The target is an ArsR/SmtB family transcription factor from Vibrio.

Target sequence: MNLKIKPELDYVFMALNDETRRAIVHQLAKGECAVKDFDLPNPLSKSAVTKHLKILERAGLLRRNIVGREHICSLNREPIVAINQWLSIFEPSWDDSEEALTAYMDMQLQEN

Starting binder: SEESEEEVEKLFRYTDAINAVREAIRLYKERGGSEEDAIEILLNAASDPEAREHLKILIEFAQ

Computed backbone of the complex, before any changes:
Amino acid sequence: MNLKIKPELDYVFMALNDETRRAIVHQLAKGECAVKDFDLPNPLSKSAVTKHLKILERAGLLRRNIVGREHICSLNREPIVAINQWLSIFEPSWDDSEEALTAYMDMQLQEN
Amino acid sequence: SEESEEEVEKLFRYTDAINAVREAIRLYKERGGSEEDAIEILLNAASDPEAREHLKILIEFAQ
């Protein structure tokens, strides 16, 4: 385990532990997007959207570029590629890991 | 792009798995169990040794 990488990964995972931030990242994966044009699952104030964008920017997932008066957001693929590459070492067993976790969660729900 | 969407979806799957591990441990502790026992139960549910090693990594991020 590389301990130097773990704090940076924690920022990414914490940033993506939110429905709104995932929607933003998913839209940016399709192409860059002006701040005003995000199609979000819940209506949010401009300040709430700005807070989400700052969290993503701090995590290194989002870049902001000013073109005229527009703030254009784009996806930073570097940390995404690095994380996926790091974790892909175990990818052949990924489906089995998810199956085990799902079975455990199902057992917990049935016992109630 | 298609490549970027696939990369993002894969990262979301990892994020979901980490959160699911956290929730599984939380639920077990609510029933009076220990975190160590919850982790052992999760690891024992994975029959494949490579899946078990992968799950250990997910658990480390979940803690």
């Amino acid at each position: 385990m590389n301990l130097k990488i773990k704090p940076e990964l924690d920022y990414v995972f914490m940033a993506l532990n939110d429905e709104t931030r995932r929607a933003i990242v998913h839209q940016l994966a399709k192409g860059e997007c002006a701040v005003k044009d995000f199609d979000l699952p819940n209506p949010l104030s401009k300040s709430a959207v700005t807070k989400h964008l700052k969290i993503l920017e701090r995590a290194g997932l989002l870049r902001r570029n000013i073109v005229g008066r527009e703030h254009i957001c784009s996806l930073n693929r570097e940390p995404i590629v690095a994380i996926n590459q790091w974790l892909s070492i175990f990818e052949p067993s990924w489906d089995d890991s998810e199956e085990a976790l799902t079975a455990y969660m199902d057992m917990q729900l049935q016992e109630n | 792009s298609e490549e970027s969407e696939e990369e993002v979806e894969k990262l979301f799957r990892y994020t979901d798995a980490i959160n699911a591990v956290r929730e599984a441990i939380r639920l077990y502790k609510e029933r009076g169990g220990s975190e160590e026992d919850a982790i052992e139960i999760l690891l024992n549910a994975a029959s494949d040794p490579e899946a078990r090693e992968h799950l250990k990594i997910l658990i480390e991020f979940a803690q």

All structures and outcomes here are computed rather than measured, so each statement about binding is a prediction drawn from scoring a modeled interface.

## Mutant 1: A24V

A24V leaves predicted binding about the same. In the binder's first helix, alanine touches target Y104, whereas valine meets target M105. One contact seems to pay for the other, and the starting binder remains the working design.

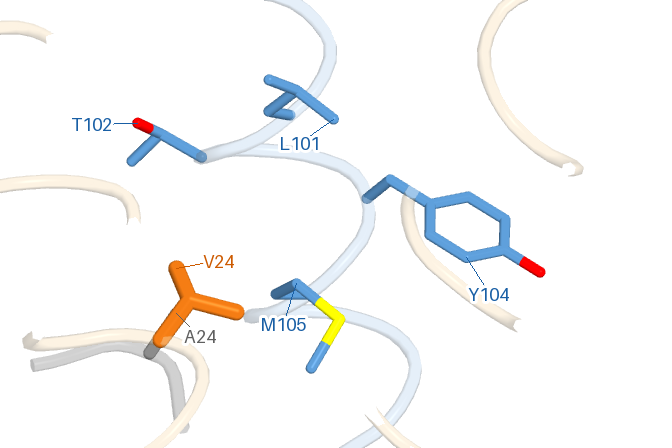
A24V near target Y104 and M105, with the old side chain gray, the new one orange and target residues blue. Only one of the repeated predictions is pictured each time, with dashes for its possible hydrogen bonds; the text counts only contacts that most of the models share.

## Mutant 2: E7D, T15D

E7D with T15D is inferior by the score and is dropped. Binder E7 had a salt bridge to target R77, and binder T15 lay against target L16 and R22. The mutant cannot be placed reliably, so its contacts are unknown. Aspartate is a poor helix former and costly to bury, which may matter at either site.

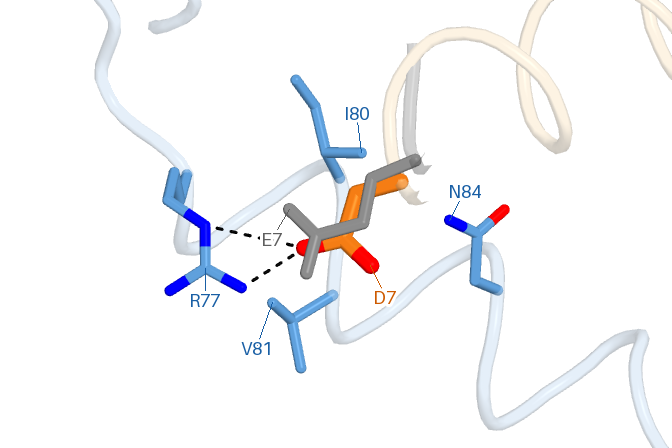
E7D beside target R77, I80, V81 and N84.

## Mutant 3: Y14R

With Y14R, the score is essentially unchanged. Like tyrosine, arginine lies along target L87 and W94, and it adds hydrogen bonds to target N84. However, the pose shifts and binder E7 loses its salt bridge, perhaps canceling the gain. The swap is not kept.

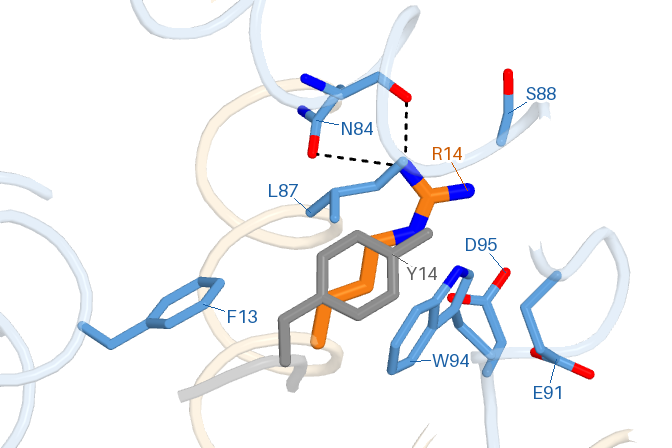
Y14R among target N84, L87 and W94.

## Mutant 4: E7S, A24I

Together, E7S and A24I make no real difference to predicted binding and are set aside. Serine gives up the salt bridge to target R77 but retains the backbone hydrogen bond to target N84. Isoleucine moves from target Y104 to M105, as valine did. The salt bridge appears dispensable.

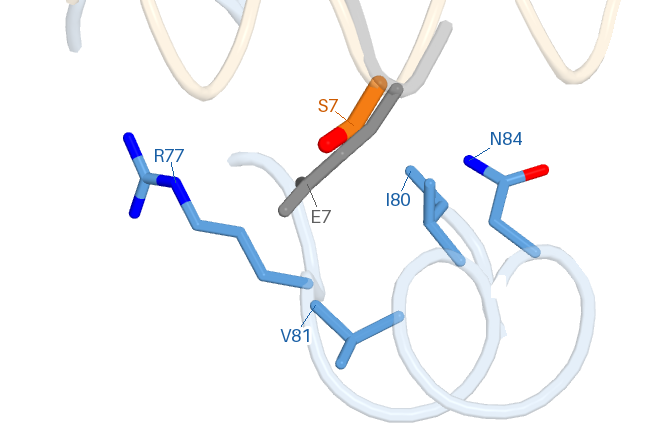
E7S beside target R77 and N84.

## Mutant 5: H54F

H54F is predicted to strengthen binding greatly and becomes the working design. In the binder's third helix, histidine sits against target F90 and W94 and hydrogen-bonds to target S97. Phenylalanine touches all three without that bond. A nonpolar ring probably suits these aromatic neighbors better, having no polar atoms to strip of water.

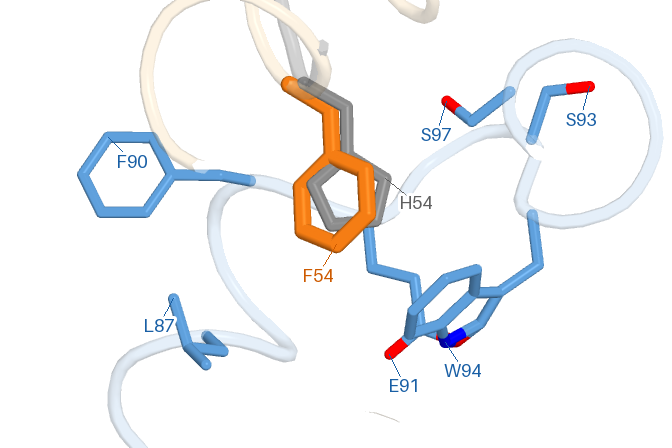
H54F among target F90, W94 and S97.

## Mutant 6: L42I, E60K, F61T

The combination of L42I, E60K and F61T is inferior by the score and is discarded. Binder residue 42 loses target Y104, and residue 60 loses target K6. Binder F61 spanned target K6, L9, D10, F13 and W86, of which threonine reaches only F13. Removing that ring is a plausible cause, though the swaps are not separated.

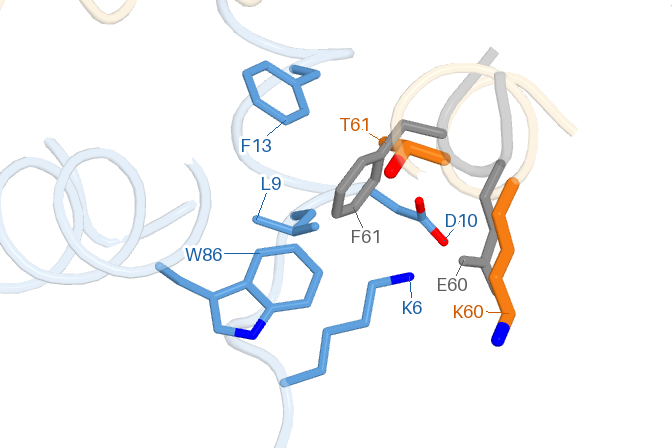
F61T and E60K near target K6, L9, F13 and W86.

## Mutant 7: E7M, Y14F

Pairing E7M with Y14F is superior by the score, and both enter the working design. Methionine exchanges the salt bridge to target R77 for packing against target I80, V81 and N84. Phenylalanine keeps target F13, L87 and W94 while trading N84 for W86. Both swaps put nonpolar surface against largely hydrophobic neighbors, so either could supply the gain.

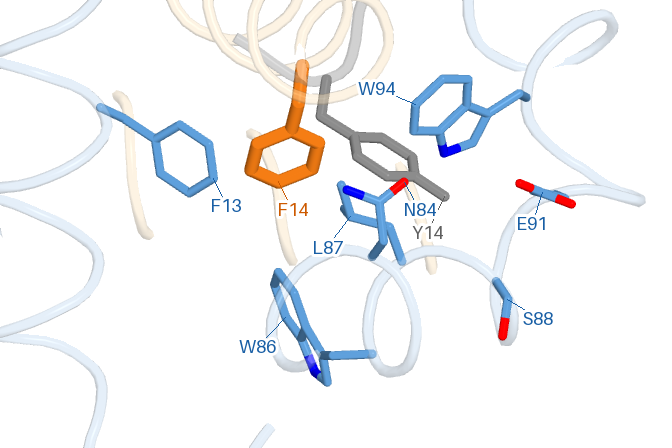
Y14F among target F13, W86, L87 and W94.

## Mutant 8: E9F

E9F is predicted to weaken binding and is rejected. Glutamate only grazes target H26, while phenylalanine rests against it. Yet binder V8 and F12 both lose H26, suggesting that the new ring displaces more useful contacts.

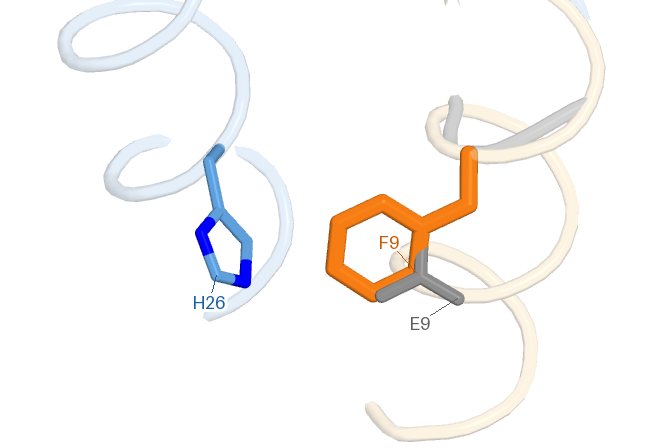
E9F beside target H26.

## Mutant 9: E23P

By the score, E23P is inferior, so glutamate stays. Binder residue 23 all but loses target M105, and binder L27 loses it too. Proline cannot donate a backbone hydrogen bond and probably distorts the first helix.

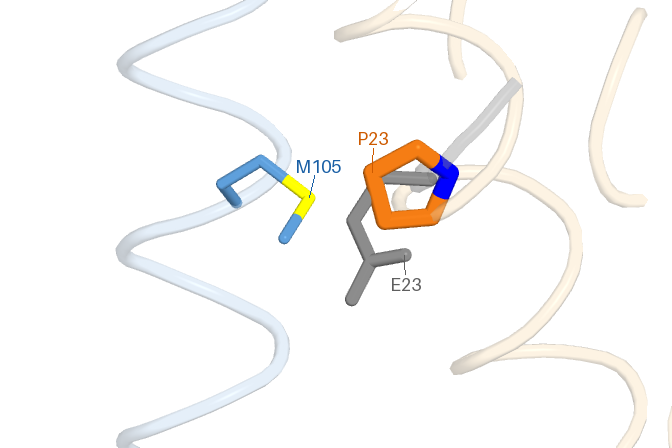
E23P beside target M105.

## Mutant 10: E5Y, F54V, F61M

E5Y, F54V and F61M together are predicted to weaken binding sharply, and none is kept. Tyrosine leaves target A29 and K30 to hydrogen-bond with H26. Valine keeps the partners of binder F54 but offers less surface. Methionine retains target L9 and F13 and gains I5, but loses M1, K6, D10 and W86. Losing two rings from the third helix may explain much of the drop.

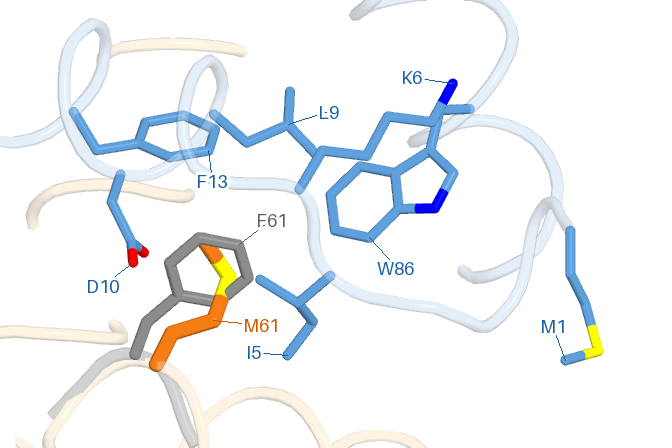
F61M among target I5, L9, F13 and W86.

## Mutant 11: L27Y, A45T

The mutant carrying L27Y and A45T is inferior by the score and goes no further. Tyrosine keeps target M105, adds T102 and hydrogen-bonds to D106. Threonine leaves target A100 for Y104 and a hydrogen bond to W94. Meanwhile, binder R13 loses target W94 and its salt bridge to D95, which may outweigh the new bonds.

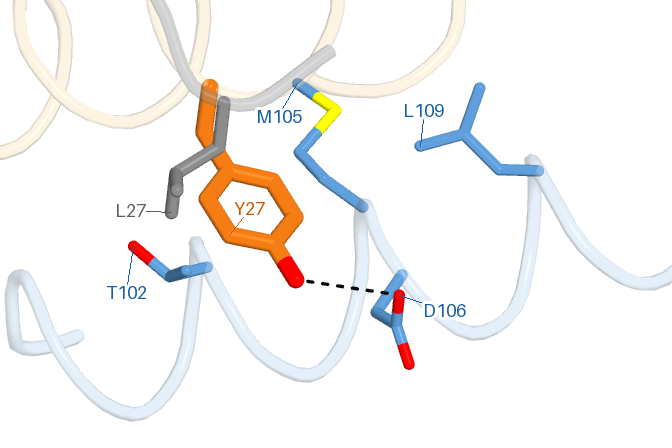
L27Y near target T102, M105 and D106.

## Mutant 12: S4D

Predicted binding holds steady with S4D, which is not adopted. Near the binder's N-terminus, serine's hydrogen bond to target R77 becomes a salt bridge, and aspartate also touches target L75. Competition from water may leave this charge pair worth little.

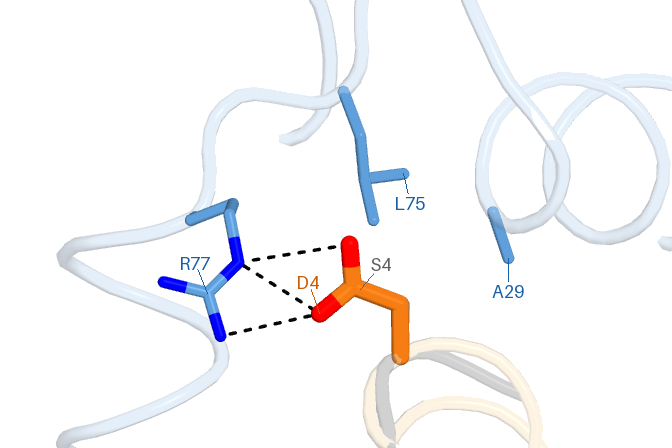
S4D near target A29, L75 and R77.

## Mutant 13: R13N, A20L, A45Y

Combining R13N, A20L and A45Y is predicted to weaken binding, so the working design stands. Asparagine forfeits arginine's contact with target W94 and its salt bridges to D95 and E98. Leucine loses alanine's contact with target L101, and tyrosine gains no partner beyond target A100. The lost bridges are one possible cause among several.

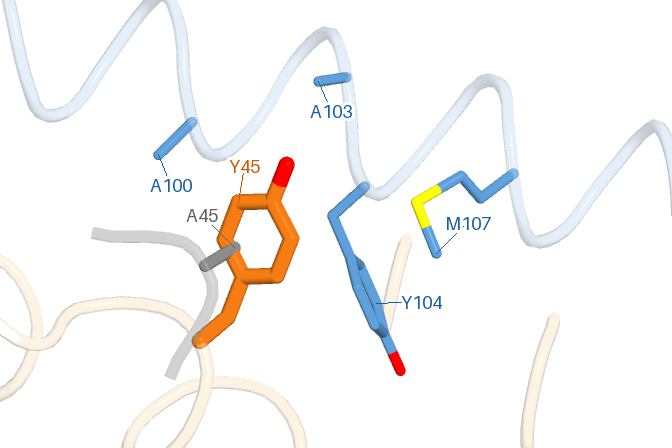
A45Y near target A100, A103, Y104 and M107.

## Mutant 14: S4Y, L42A, F54N

S4Y, L42A and F54N yield a mutant far inferior by the score, and it is dropped. Tyrosine loses the hydrogen bond to target R77. Alanine gives up target L101 and nearly loses Y104. Asparagine keeps target F90 and hydrogen-bonds to S93, but abandons W94 and S97. The result fits a preference for a large nonpolar ring at binder position 54, without isolating it.

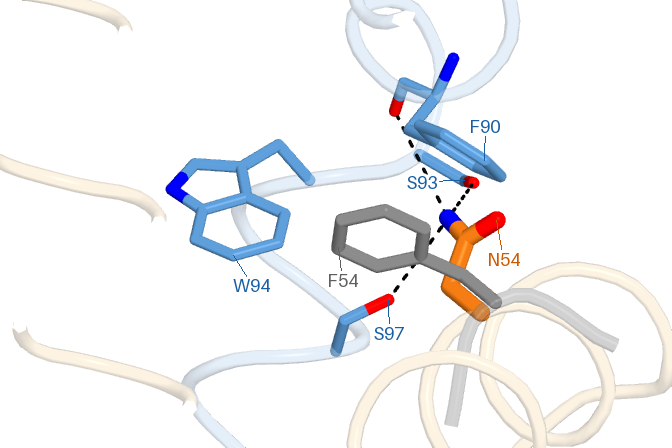
F54N among target F90, S93, W94 and S97.

## Mutant 15: A46M

A46M is predicted to weaken binding and is not retained. From a binder loop, methionine reaches target S97 and A100, where alanine only brushed A100. But binder A45 loses A100, and binder R13 loses its bridge to target E98. The extra bulk may push the surrounding interface out of position.

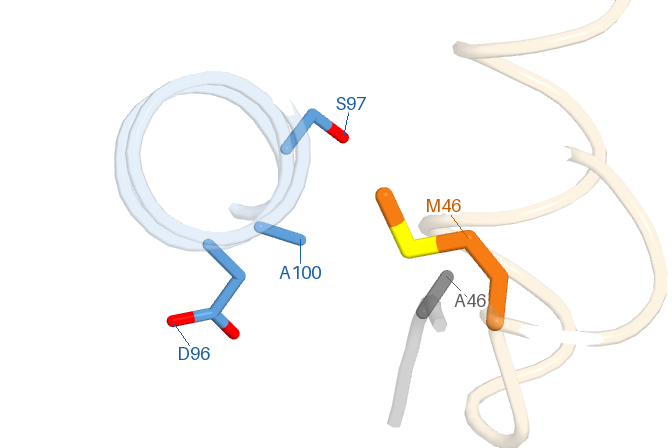
A46M near target D96, S97 and A100.

## Mutant 16: E23D

E23D comes out level by the score, and glutamate stays. Aspartate, like proline, scarcely reaches target M105. That contact therefore seems minor, which supports a backbone explanation for proline's penalty.

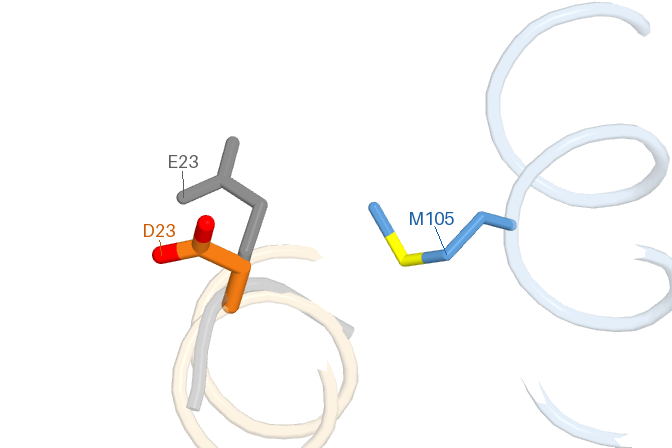
E23D beside target M105.

## Mutant 17: T15V, Y28V, I41G

T15V, Y28V and I41G are jointly predicted to strengthen binding, and all are carried forward. Valine 15 replaces a hydroxyl with a methyl, keeping target F13 and N17 and adding L16. Valine 28 settles against target Y104 and Q108, which tyrosine only skimmed, while glycine 41 largely releases Y104. Smaller side chains may let the target's last helix sit closer, but no swap can be credited alone.

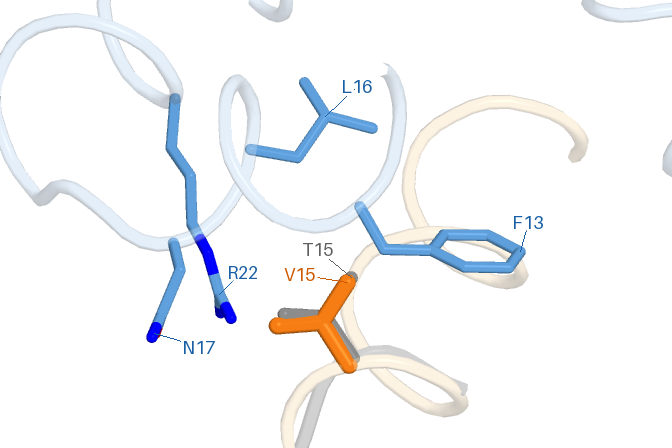
T15V among target F13, L16, N17 and R22.

## Mutant 18: E3I

The score hardly moves with E3I, so it is left out. Glutamate has only slight contact with target R77, whereas isoleucine meets target L75, R77 and I80. In an apparently even trade, binder S1 and S4 lose target A29, and S4 loses its hydrogen bond to R77.

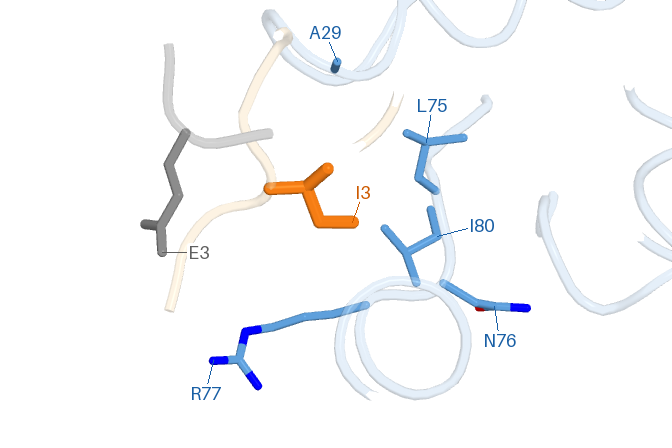
E3I near target L75, R77 and I80, with the old binder laid onto the new pose.

## What the predictions favor

The best design is mutant 17, which carries E7M, Y14F, T15V, Y28V, I41G and H54F. Its interface is modeled with confidence, and it is far superior to the start by the score.

Final binder: SEESEEMVEKLFRFVDAINAVREAIRLVKERGGSEEDAIEGLLNAASDPEAREFLKILIEFAQ

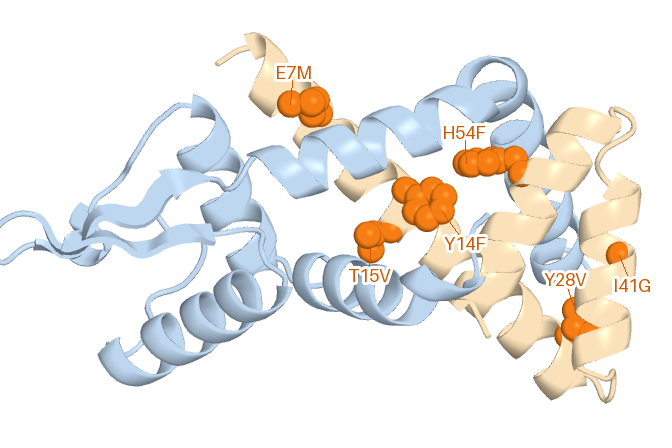
The whole final complex, with the target pale blue, the binder pale orange and side chains that differ from the start as orange spheres.

The predictions favor nonpolar side chains against this target's hydrophobic helical surfaces. The clearest case is binder F54 against target F90 and W94. Binder F61, against target L9, F13 and W86, and binder L42, against target L101 and Y104, also look worth keeping, although they were changed only alongside other residues.

Along the first helix, the favored set is M7 against target I80 and V81, F14 among target F13, W86, L87 and W94, and V15 beside target L16. Binder L11 and F12 complete this face but were never varied. Binder R13 supplies a long, positive side chain for target D95 and E98, whereas a salt bridge to target R77 seems optional. Near target Y104, the smaller binder residues V28 and G41 are accepted together.

The predictions argue against proline within the first helix, smaller or polar replacements for the third helix's phenylalanines, and added bulk at binder positions 9 and 46, where new contacts come at the expense of existing ones.